Designing a nanobody against bacterial large ribosomal subunit protein bL21

Target sequence: MFAVIKTGGKQYRVATNDVITVEKLEAAAGESVTFPVLLLSGETTLVGAPLVEGASVTAEVVEQTRGEKVIAFKKRRRQNSRRKRGHRQDLTVVRITEIATA

Starting nanobody, numbered sequentially along the chain: EVQVVESGGGLVQPGGSLRLSCAASGFTSDIISDRIAWYRQAPGNQHERVAIINDGGNAYYPDSVKGRFTISRDNAKNTGYLQMNSLKSEDTAVYYCARLLQYRGRPYYYTYWGQGTQVTVSS

The two are predicted to dock like this:
Amino acid sequence: MFAVIKTGGKQYRVATNDVITVEKLEAAAGESVTFPVLLLSGETTLVGAPLVEGASVTAEVVEQTRGEKVIAFKKRRRQNSRRKRGHRQDLTVVRITEIATA
Amino acid sequence: EVQVVESGGGLVQPGGSLRLSCAASGFTSDIISDRIAWYRQAPGNQHERVAIINDGGNAYYPDSVKGRFTISRDNAKNTGYLQMNSLKSEDTAVYYCARLLQYRGRPYYYTYWGQGTQVTVSS
Repeated sequence: MFAVIKTGGKQYRVATNDVITVEKLEAAAGESVTFPVLLLSGETTLVGAPLVEGASVTAEVVEQTRGEKVIAFKKRRRQNSRRKRGHRQDLTVVRITEIATA
Repeated sequence: EVQVVESGGGLVQPGGSLRLSCAASGFTSDIISDRIAWYRQAPGNQHERVAIINDGGNAYYPDSVKGRFTISRDNAKNTGYLQMNSLKSEDTAVYYCARLLQYRGRPYYYTYWGQGTQVTVSS
């Protein structure tokens, strides 16, 4: 059985005990968060409109981390384009502890 | 700090009834949704969600308890209830309340658990 959740503008196909990395959640390691469900696939498939009512995905926060630094070089160089912007996304690692169907 | 406290567990004969309560406190004004769920866990088993009720009062149950358990809420008291009727020995478990709180600006719920209350169905 798996579920599809959406967080941080991205969708994730998850099963119980999966560890996934998502856009930052404002929660400490060890805290539990619960996501609404877009789709639930088990004995039958339920597709949300937009959400599957009564379904939920619970996860435990494992850690807060940061993604790889991205340094953008512009295609066209300017005479004074020595400035670079490094930006890392704050990310959260979670473990899926439970998928509830209804 | 958000606190969740269950009460109402105990020993009951098969066919009997119990009503569990789930009182919550410590809510802040930026909470925009409060869903209430009941879970149970028997020794050696995975926990199972047996009821959930949304803010608007719509409730959902698995087939194992549908028709026997009823979840309800009293929003003025920040309290949820689980009425358990026609209890069977298979319903023996520790019952946990979960409060799923959504805060303004966040598209997910924080899950707050109570400590659990024992329900034992035995003759």

All structures and outcomes here are computed from models of the interface, not measured.

1. What does the edit G56→D, in the binder's CDR2, do to the starting design? Predicted affinity stays about the same. Neither glycine nor aspartate makes a lasting contact with the target, which probably explains why the added charge is tolerated. Elsewhere, binder H47 stops resting against target E98. The starting design remains the running best.

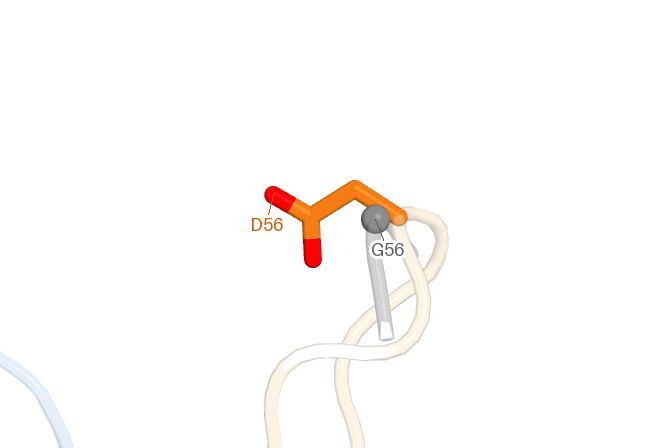
The edit G56→D, with the old side chain gray and the new one orange; target residues, blue in the close-ups, are too distant to appear here. In every panel, a dashed line is a polar contact in that particular model; some don't hold up in repeat predictions, and the text doesn't count them.

2. How does the binder respond to L100→I with Y109→N, both in CDR3? Predicted affinity decreases sharply, and neither edit is kept. Both original residues lie against target T34, and Y109 also forms a backbone-to-backbone hydrogen bond with it. The variant cannot be placed reliably on the target, so poorer packing around T34 is only an inference.

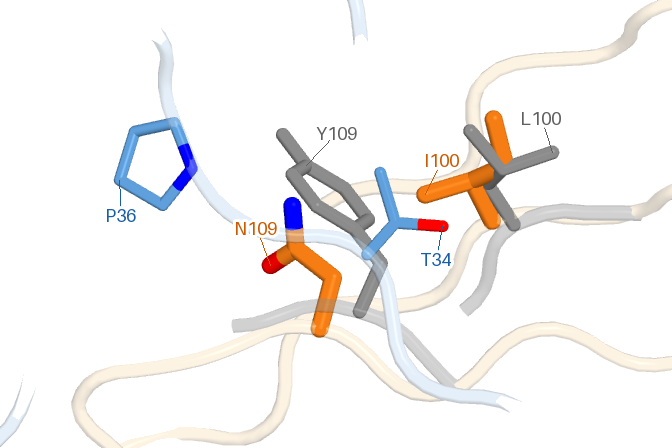
Y109→N and L100→I beside target T34 and P36.

3. What if I52→S in CDR2 accompanies L100→Q? There is a large decrease in predicted affinity, and the pair is dropped. Binder I52 only grazes target G54, while L100 sits against target T34. Both edits replace hydrophobic side chains with polar ones, which cost more to bury, but the modelled complex is too uncertain to show whether that is the cause.

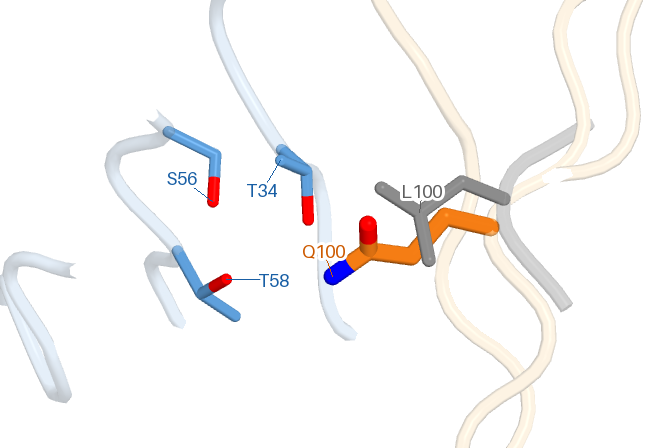
L100→Q with target T34, S56 and T58.

4. What follows from the CDR3 edits L100→T and T111→G? Predicted affinity decreases steeply, leaving the running best unchanged. Binder T111 pairs its backbone with target S32, rests against that residue and hydrogen-bonds to target T34. No dependable binding arrangement emerges for the variant. Glycine may loosen this strand pairing, although L100→T could contribute too.

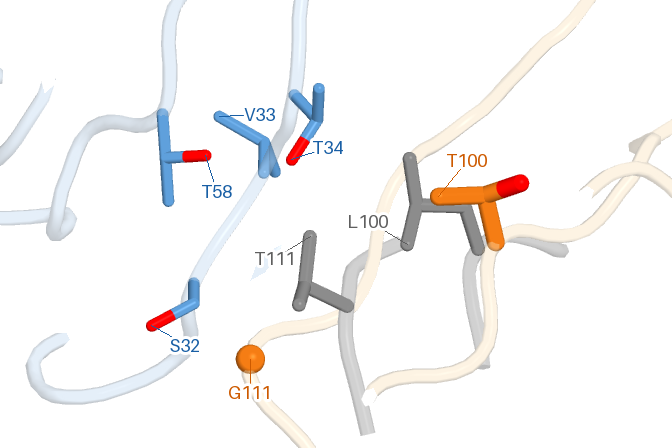
T111→G and L100→T, overlaid on the earlier design's pose, near target S32, V33, T34 and T58.

5. What does Y108→N in CDR3 do alone? It greatly decreases predicted affinity and is discarded. The binder's tyrosine nestles against target L25, V33 and F35 and hydrogen-bonds to the backbone of target E26. The variant's placement is uncertain, but asparagine is probably too short and polar to cover this hydrophobic patch.

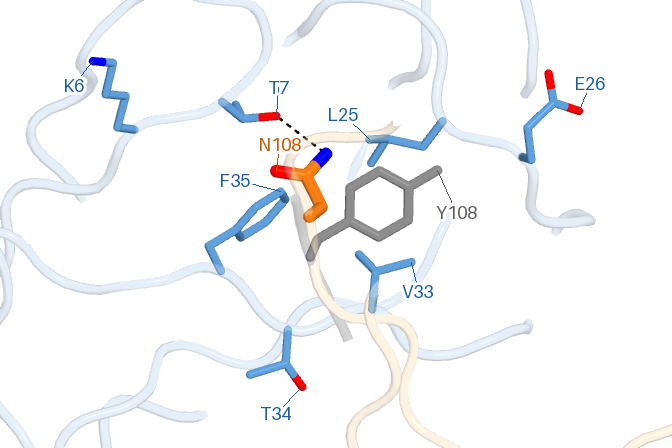
Y108→N among target residues including L25, E26, V33 and F35.

6. How does Y108→I fare together with Y109→N? Predicted affinity again decreases by a wide margin, so both tyrosines stay. Isoleucine is hydrophobic, but lacks the ring and the hydroxyl with which Y108 can span the patch and reach target E26. That explanation is tentative, since binder position 109 also changes and the new contacts cannot be trusted.

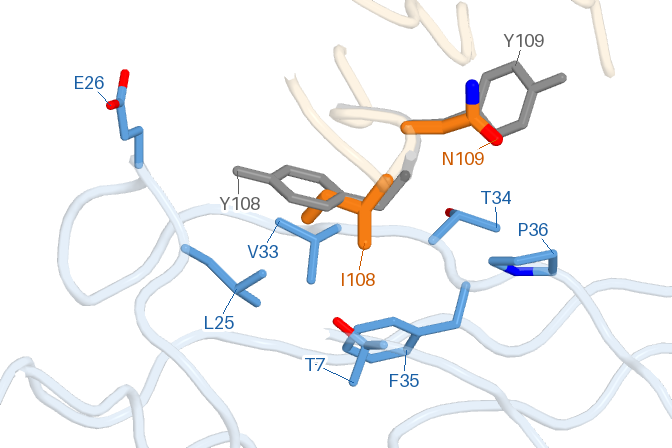
Y108→I and Y109→N near target L25, E26 and V33 through P36.

7. What comes of two conservative CDR3 edits, L100→I and R106→K? Predicted affinity decreases, and neither is carried forward. Binder L100 lies against target T34, and binder R106 against target E26. The edits preserve hydrophobicity and charge, so side-chain shape may matter at one or both sites, though the variant has no reliable docking to confirm this.

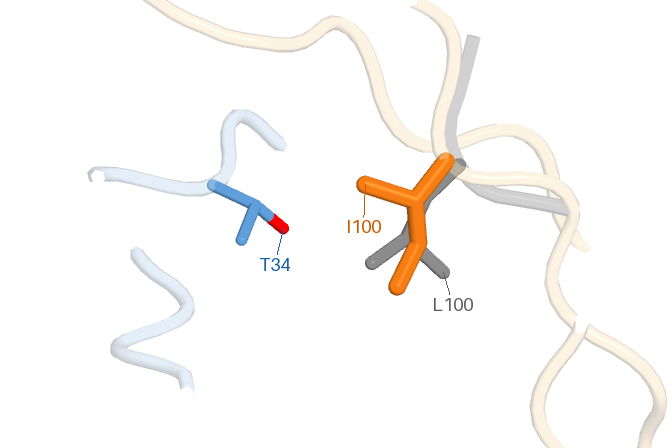
L100→I next to target T34.

8. What happens with Y61→I in CDR2 and Y108→R? The pair decreases predicted affinity heavily and is set aside. Binder Y61 only brushes target A102, whereas Y108 covers the target's hydrophobic patch. Putting a charge on that patch is the likelier problem, but the edits are not separated and the variant's position is unresolved.

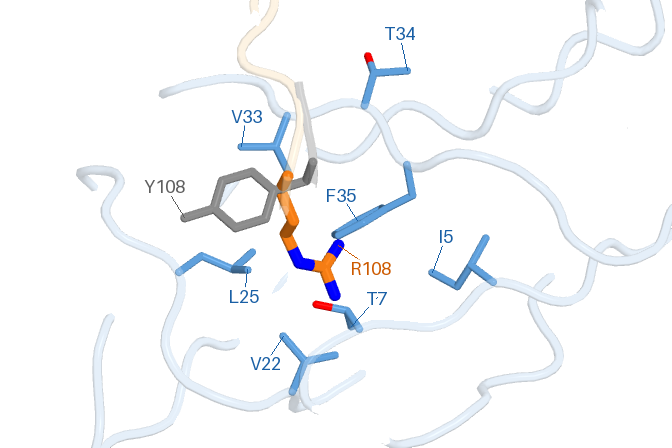
Y108→R, overlaid on the earlier design's pose, with target residues including L25, V33 and F35.

9. What is the effect of R35→Q in CDR1 with Y109→W? Predicted affinity increases, and both edits enter the running best. Binder W109 keeps the backbone bond and packing with target T34 and also reaches target P36. Binder R35 only skimmed target G54, and Q35 has no lasting contact; binder H47 also comes off target E98. A broad ring against proline plausibly helps, though either edit could be responsible.

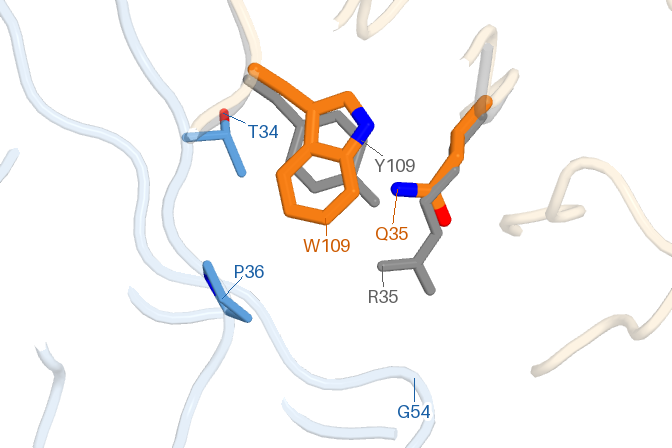
Y109→W and R35→Q with target T34, P36 and G54.

10. How does this design take Y60→D in CDR2 along with R106→L, W109→Y and T111→Y? Predicted affinity decreases drastically, and all four are dropped. Binder Y60 had hydrogen-bonded to target E53 and rested on E53 and G54. Aspartate might repel that glutamate, and a bulky Y111 might disturb the pairing with target S32, but no trustworthy complex is available to check either idea.

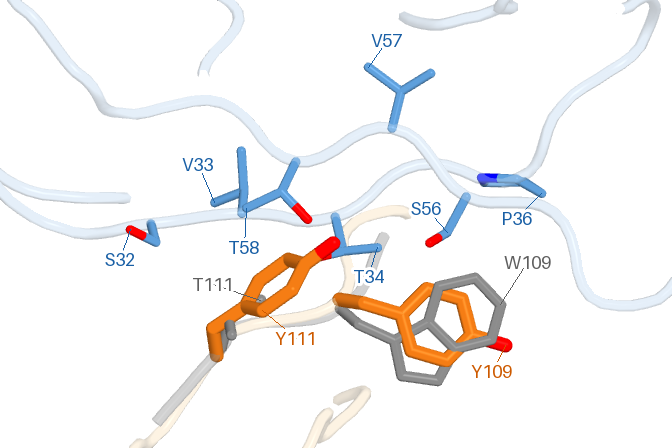
T111→Y and W109→Y, overlaid on the earlier design's pose, near target residues including S32, T34 and P36.

11. What does W109→Q do by itself? It decreases predicted affinity, so tryptophan stays. Binder Q109 retains the backbone hydrogen bond with target T34 but loses the packing against target T34 and P36. This suggests that the side chain contributes beyond what the backbone supplies.

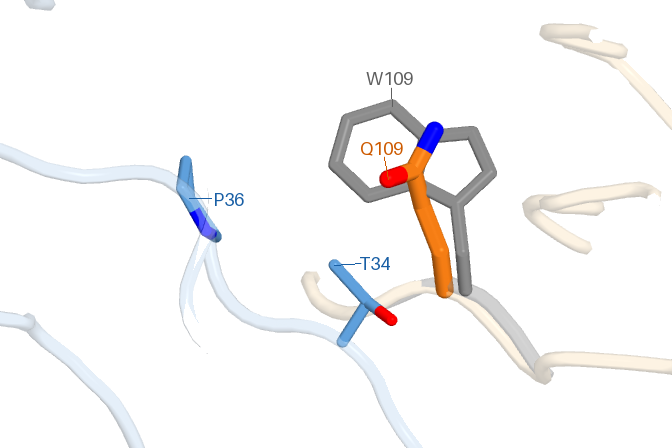
W109→Q beside target T34 and P36.

12. What about Y110→H, the next residue along CDR3? Predicted affinity increases greatly, and the edit joins the running best. Like tyrosine, histidine hydrogen-bonds to the backbone of target E26 and lies against target A27. Its packing against E26 is gone, however, as is the hydrogen bond from binder framework residue Y39 to target E98. A smaller ring may fit more easily, but the contacts do not explain the gain.

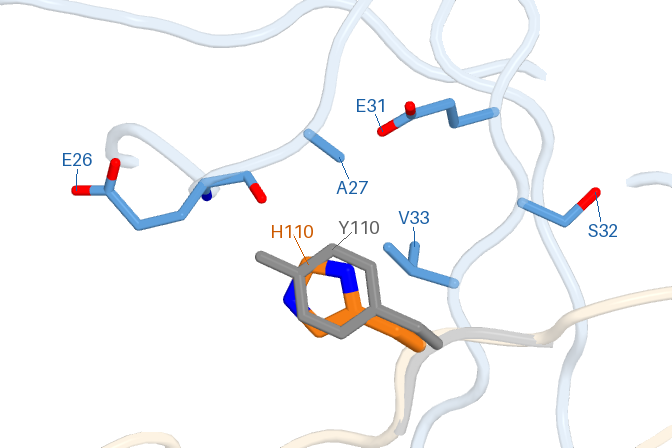
Y110→H with target E26, A27, E31, S32 and V33.

13. With H110 in place, what does W109→T do? A large decrease in predicted affinity follows, and the edit is not kept. Threonine preserves the backbone pairing with target T34 and adds a hydrogen bond to that residue's backbone, but gives up the packing on target T34 and P36. A backbone hydrogen bond between binder R49 and target E98 also disappears. The new polar contact apparently cannot offset these losses.

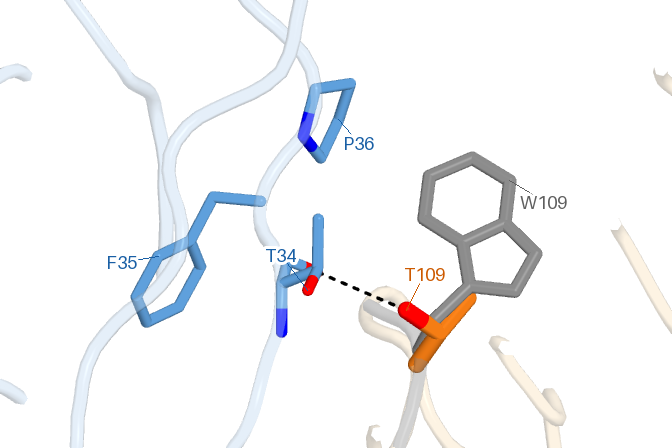
W109→T near target T34, F35 and P36.

14. What results from combining I52→T, Y60→N, L100→F and Y108→M? Predicted affinity decreases sharply, and the running best stands. The edits remove the binder rings that cover target E53 and G54 and the patch at target L25, V33 and F35, while enlarging a side chain against target T34. With the variant's orientation in doubt, no single edit can be blamed.

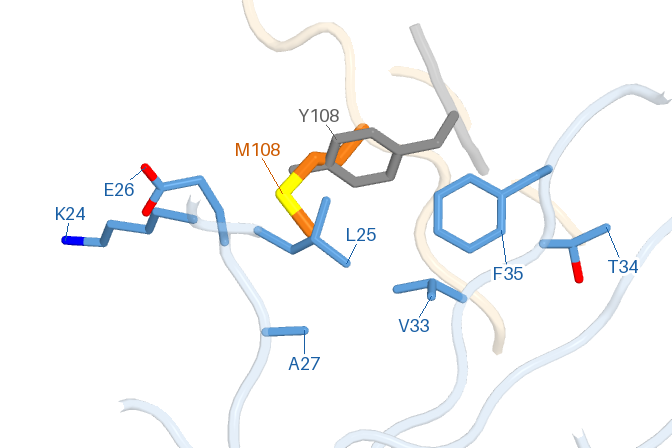
Y108→M, overlaid on the earlier design's pose, among target residues including L25, E26, V33 and F35.

15. How do Y60→H and L100→Y fare as a pair? They decrease predicted affinity and are left behind. Binder H60 still rests on target E53 and G54, and binder Y100 on target T34. Target E98 regains its hydrogen bond with binder Y39 but loses the backbone bond with binder R49. Such similar contacts offer no clear cause.

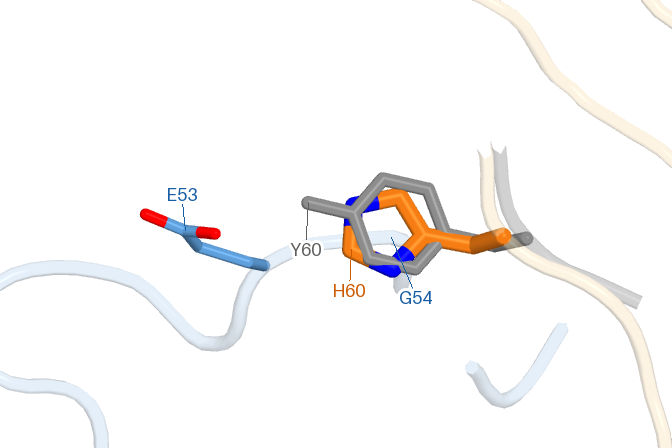
Y60→H beside target E53 and G54.

16. What happens with W109→N alone? Predicted affinity decreases strongly, and the running best is unchanged. Asparagine keeps both the backbone bond and the packing with target T34 but no longer reaches target P36, while binder Y39 regains its bond to target E98. As in steps 11 and 13, a smaller polar side chain loses the proline contact, which is a likely shared cause.

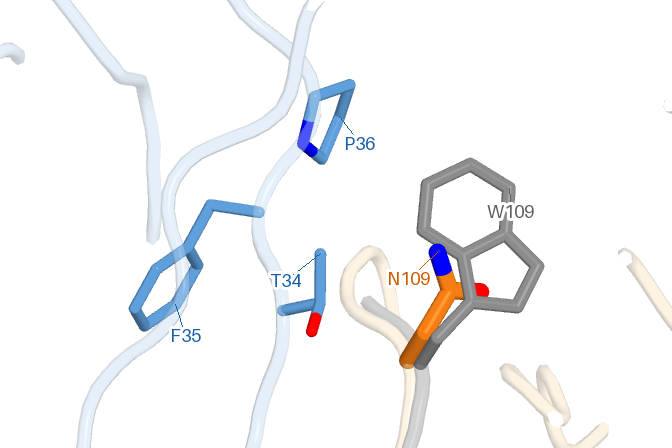
W109→N with target T34, F35 and P36.

17. What do the CDR3 edits Y103→R, R106→Q, P107→G and W109→Y do together? Predicted affinity increases, and all four pass into the running best. Binder R103 lightly touches target E26, where Y103 had no lasting contact, and Q106 only brushes the glutamate that R106 lay against. Binder G107 grazes target P36 as proline did. Binder Y109 keeps tryptophan's contacts with target T34 and P36, so either ring can apparently serve. Binder H110 loses its bond to the target E26 backbone and its packing on target A27. The contacts leave the gain unexplained, and no edit can be credited alone.

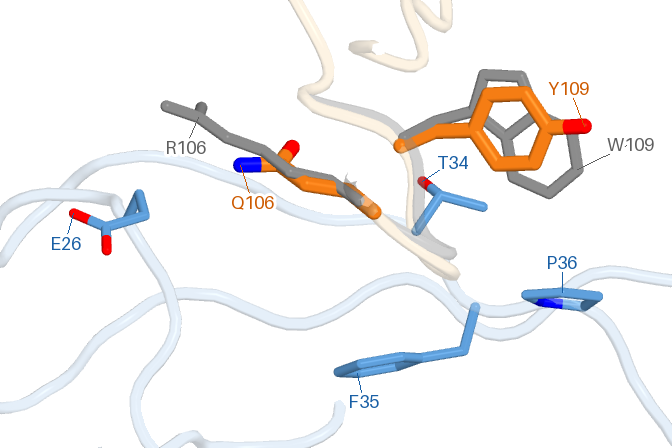
W109→Y and R106→Q near target E26, T34, F35 and P36.

The design from step 17 is the overall best, with predicted affinity far above that of the start. It carries R35→Q, Y103→R, R106→Q, P107→G and Y110→H, with position 109 back at tyrosine.

Final nanobody: EVQVVESGGGLVQPGGSLRLSCAASGFTSDIISDQIAWYRQAPGNQHERVAIINDGGNAYYPDSVKGRFTISRDNAKNTGYLQMNSLKSEDTAVYYCARLLQRRGQGYYHTYWGQGTQVTVSS

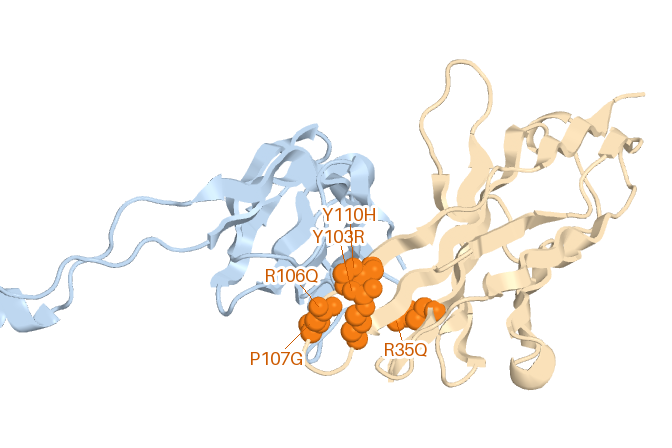
The final complex, with the target pale blue, the binder pale orange and side chains that differ from the start as orange spheres.

The predictions favor a binder whose CDR3 pairs with the target's strand, with the backbones of binder residues 109 and 111 bonding to target T34 and S32. They favor tyrosine at 108 over target L25, V33 and F35, an aromatic ring at 109 that reaches target P36, and histidine over tyrosine at 110, beside target E26. Binder L100, T111 and Y60, the last against target E53 and G54, also look worth keeping, though they change only in combined edits. In the final model, the binder's framework adds support: R49 hydrogen-bonds to target G54, S56 and T101, Y39 lies against target E98, and W113 bonds to target S32. The predictions disfavor asparagine at binder position 108 and smaller polar side chains at 109, even when these keep the backbone pairing or add a hydrogen bond.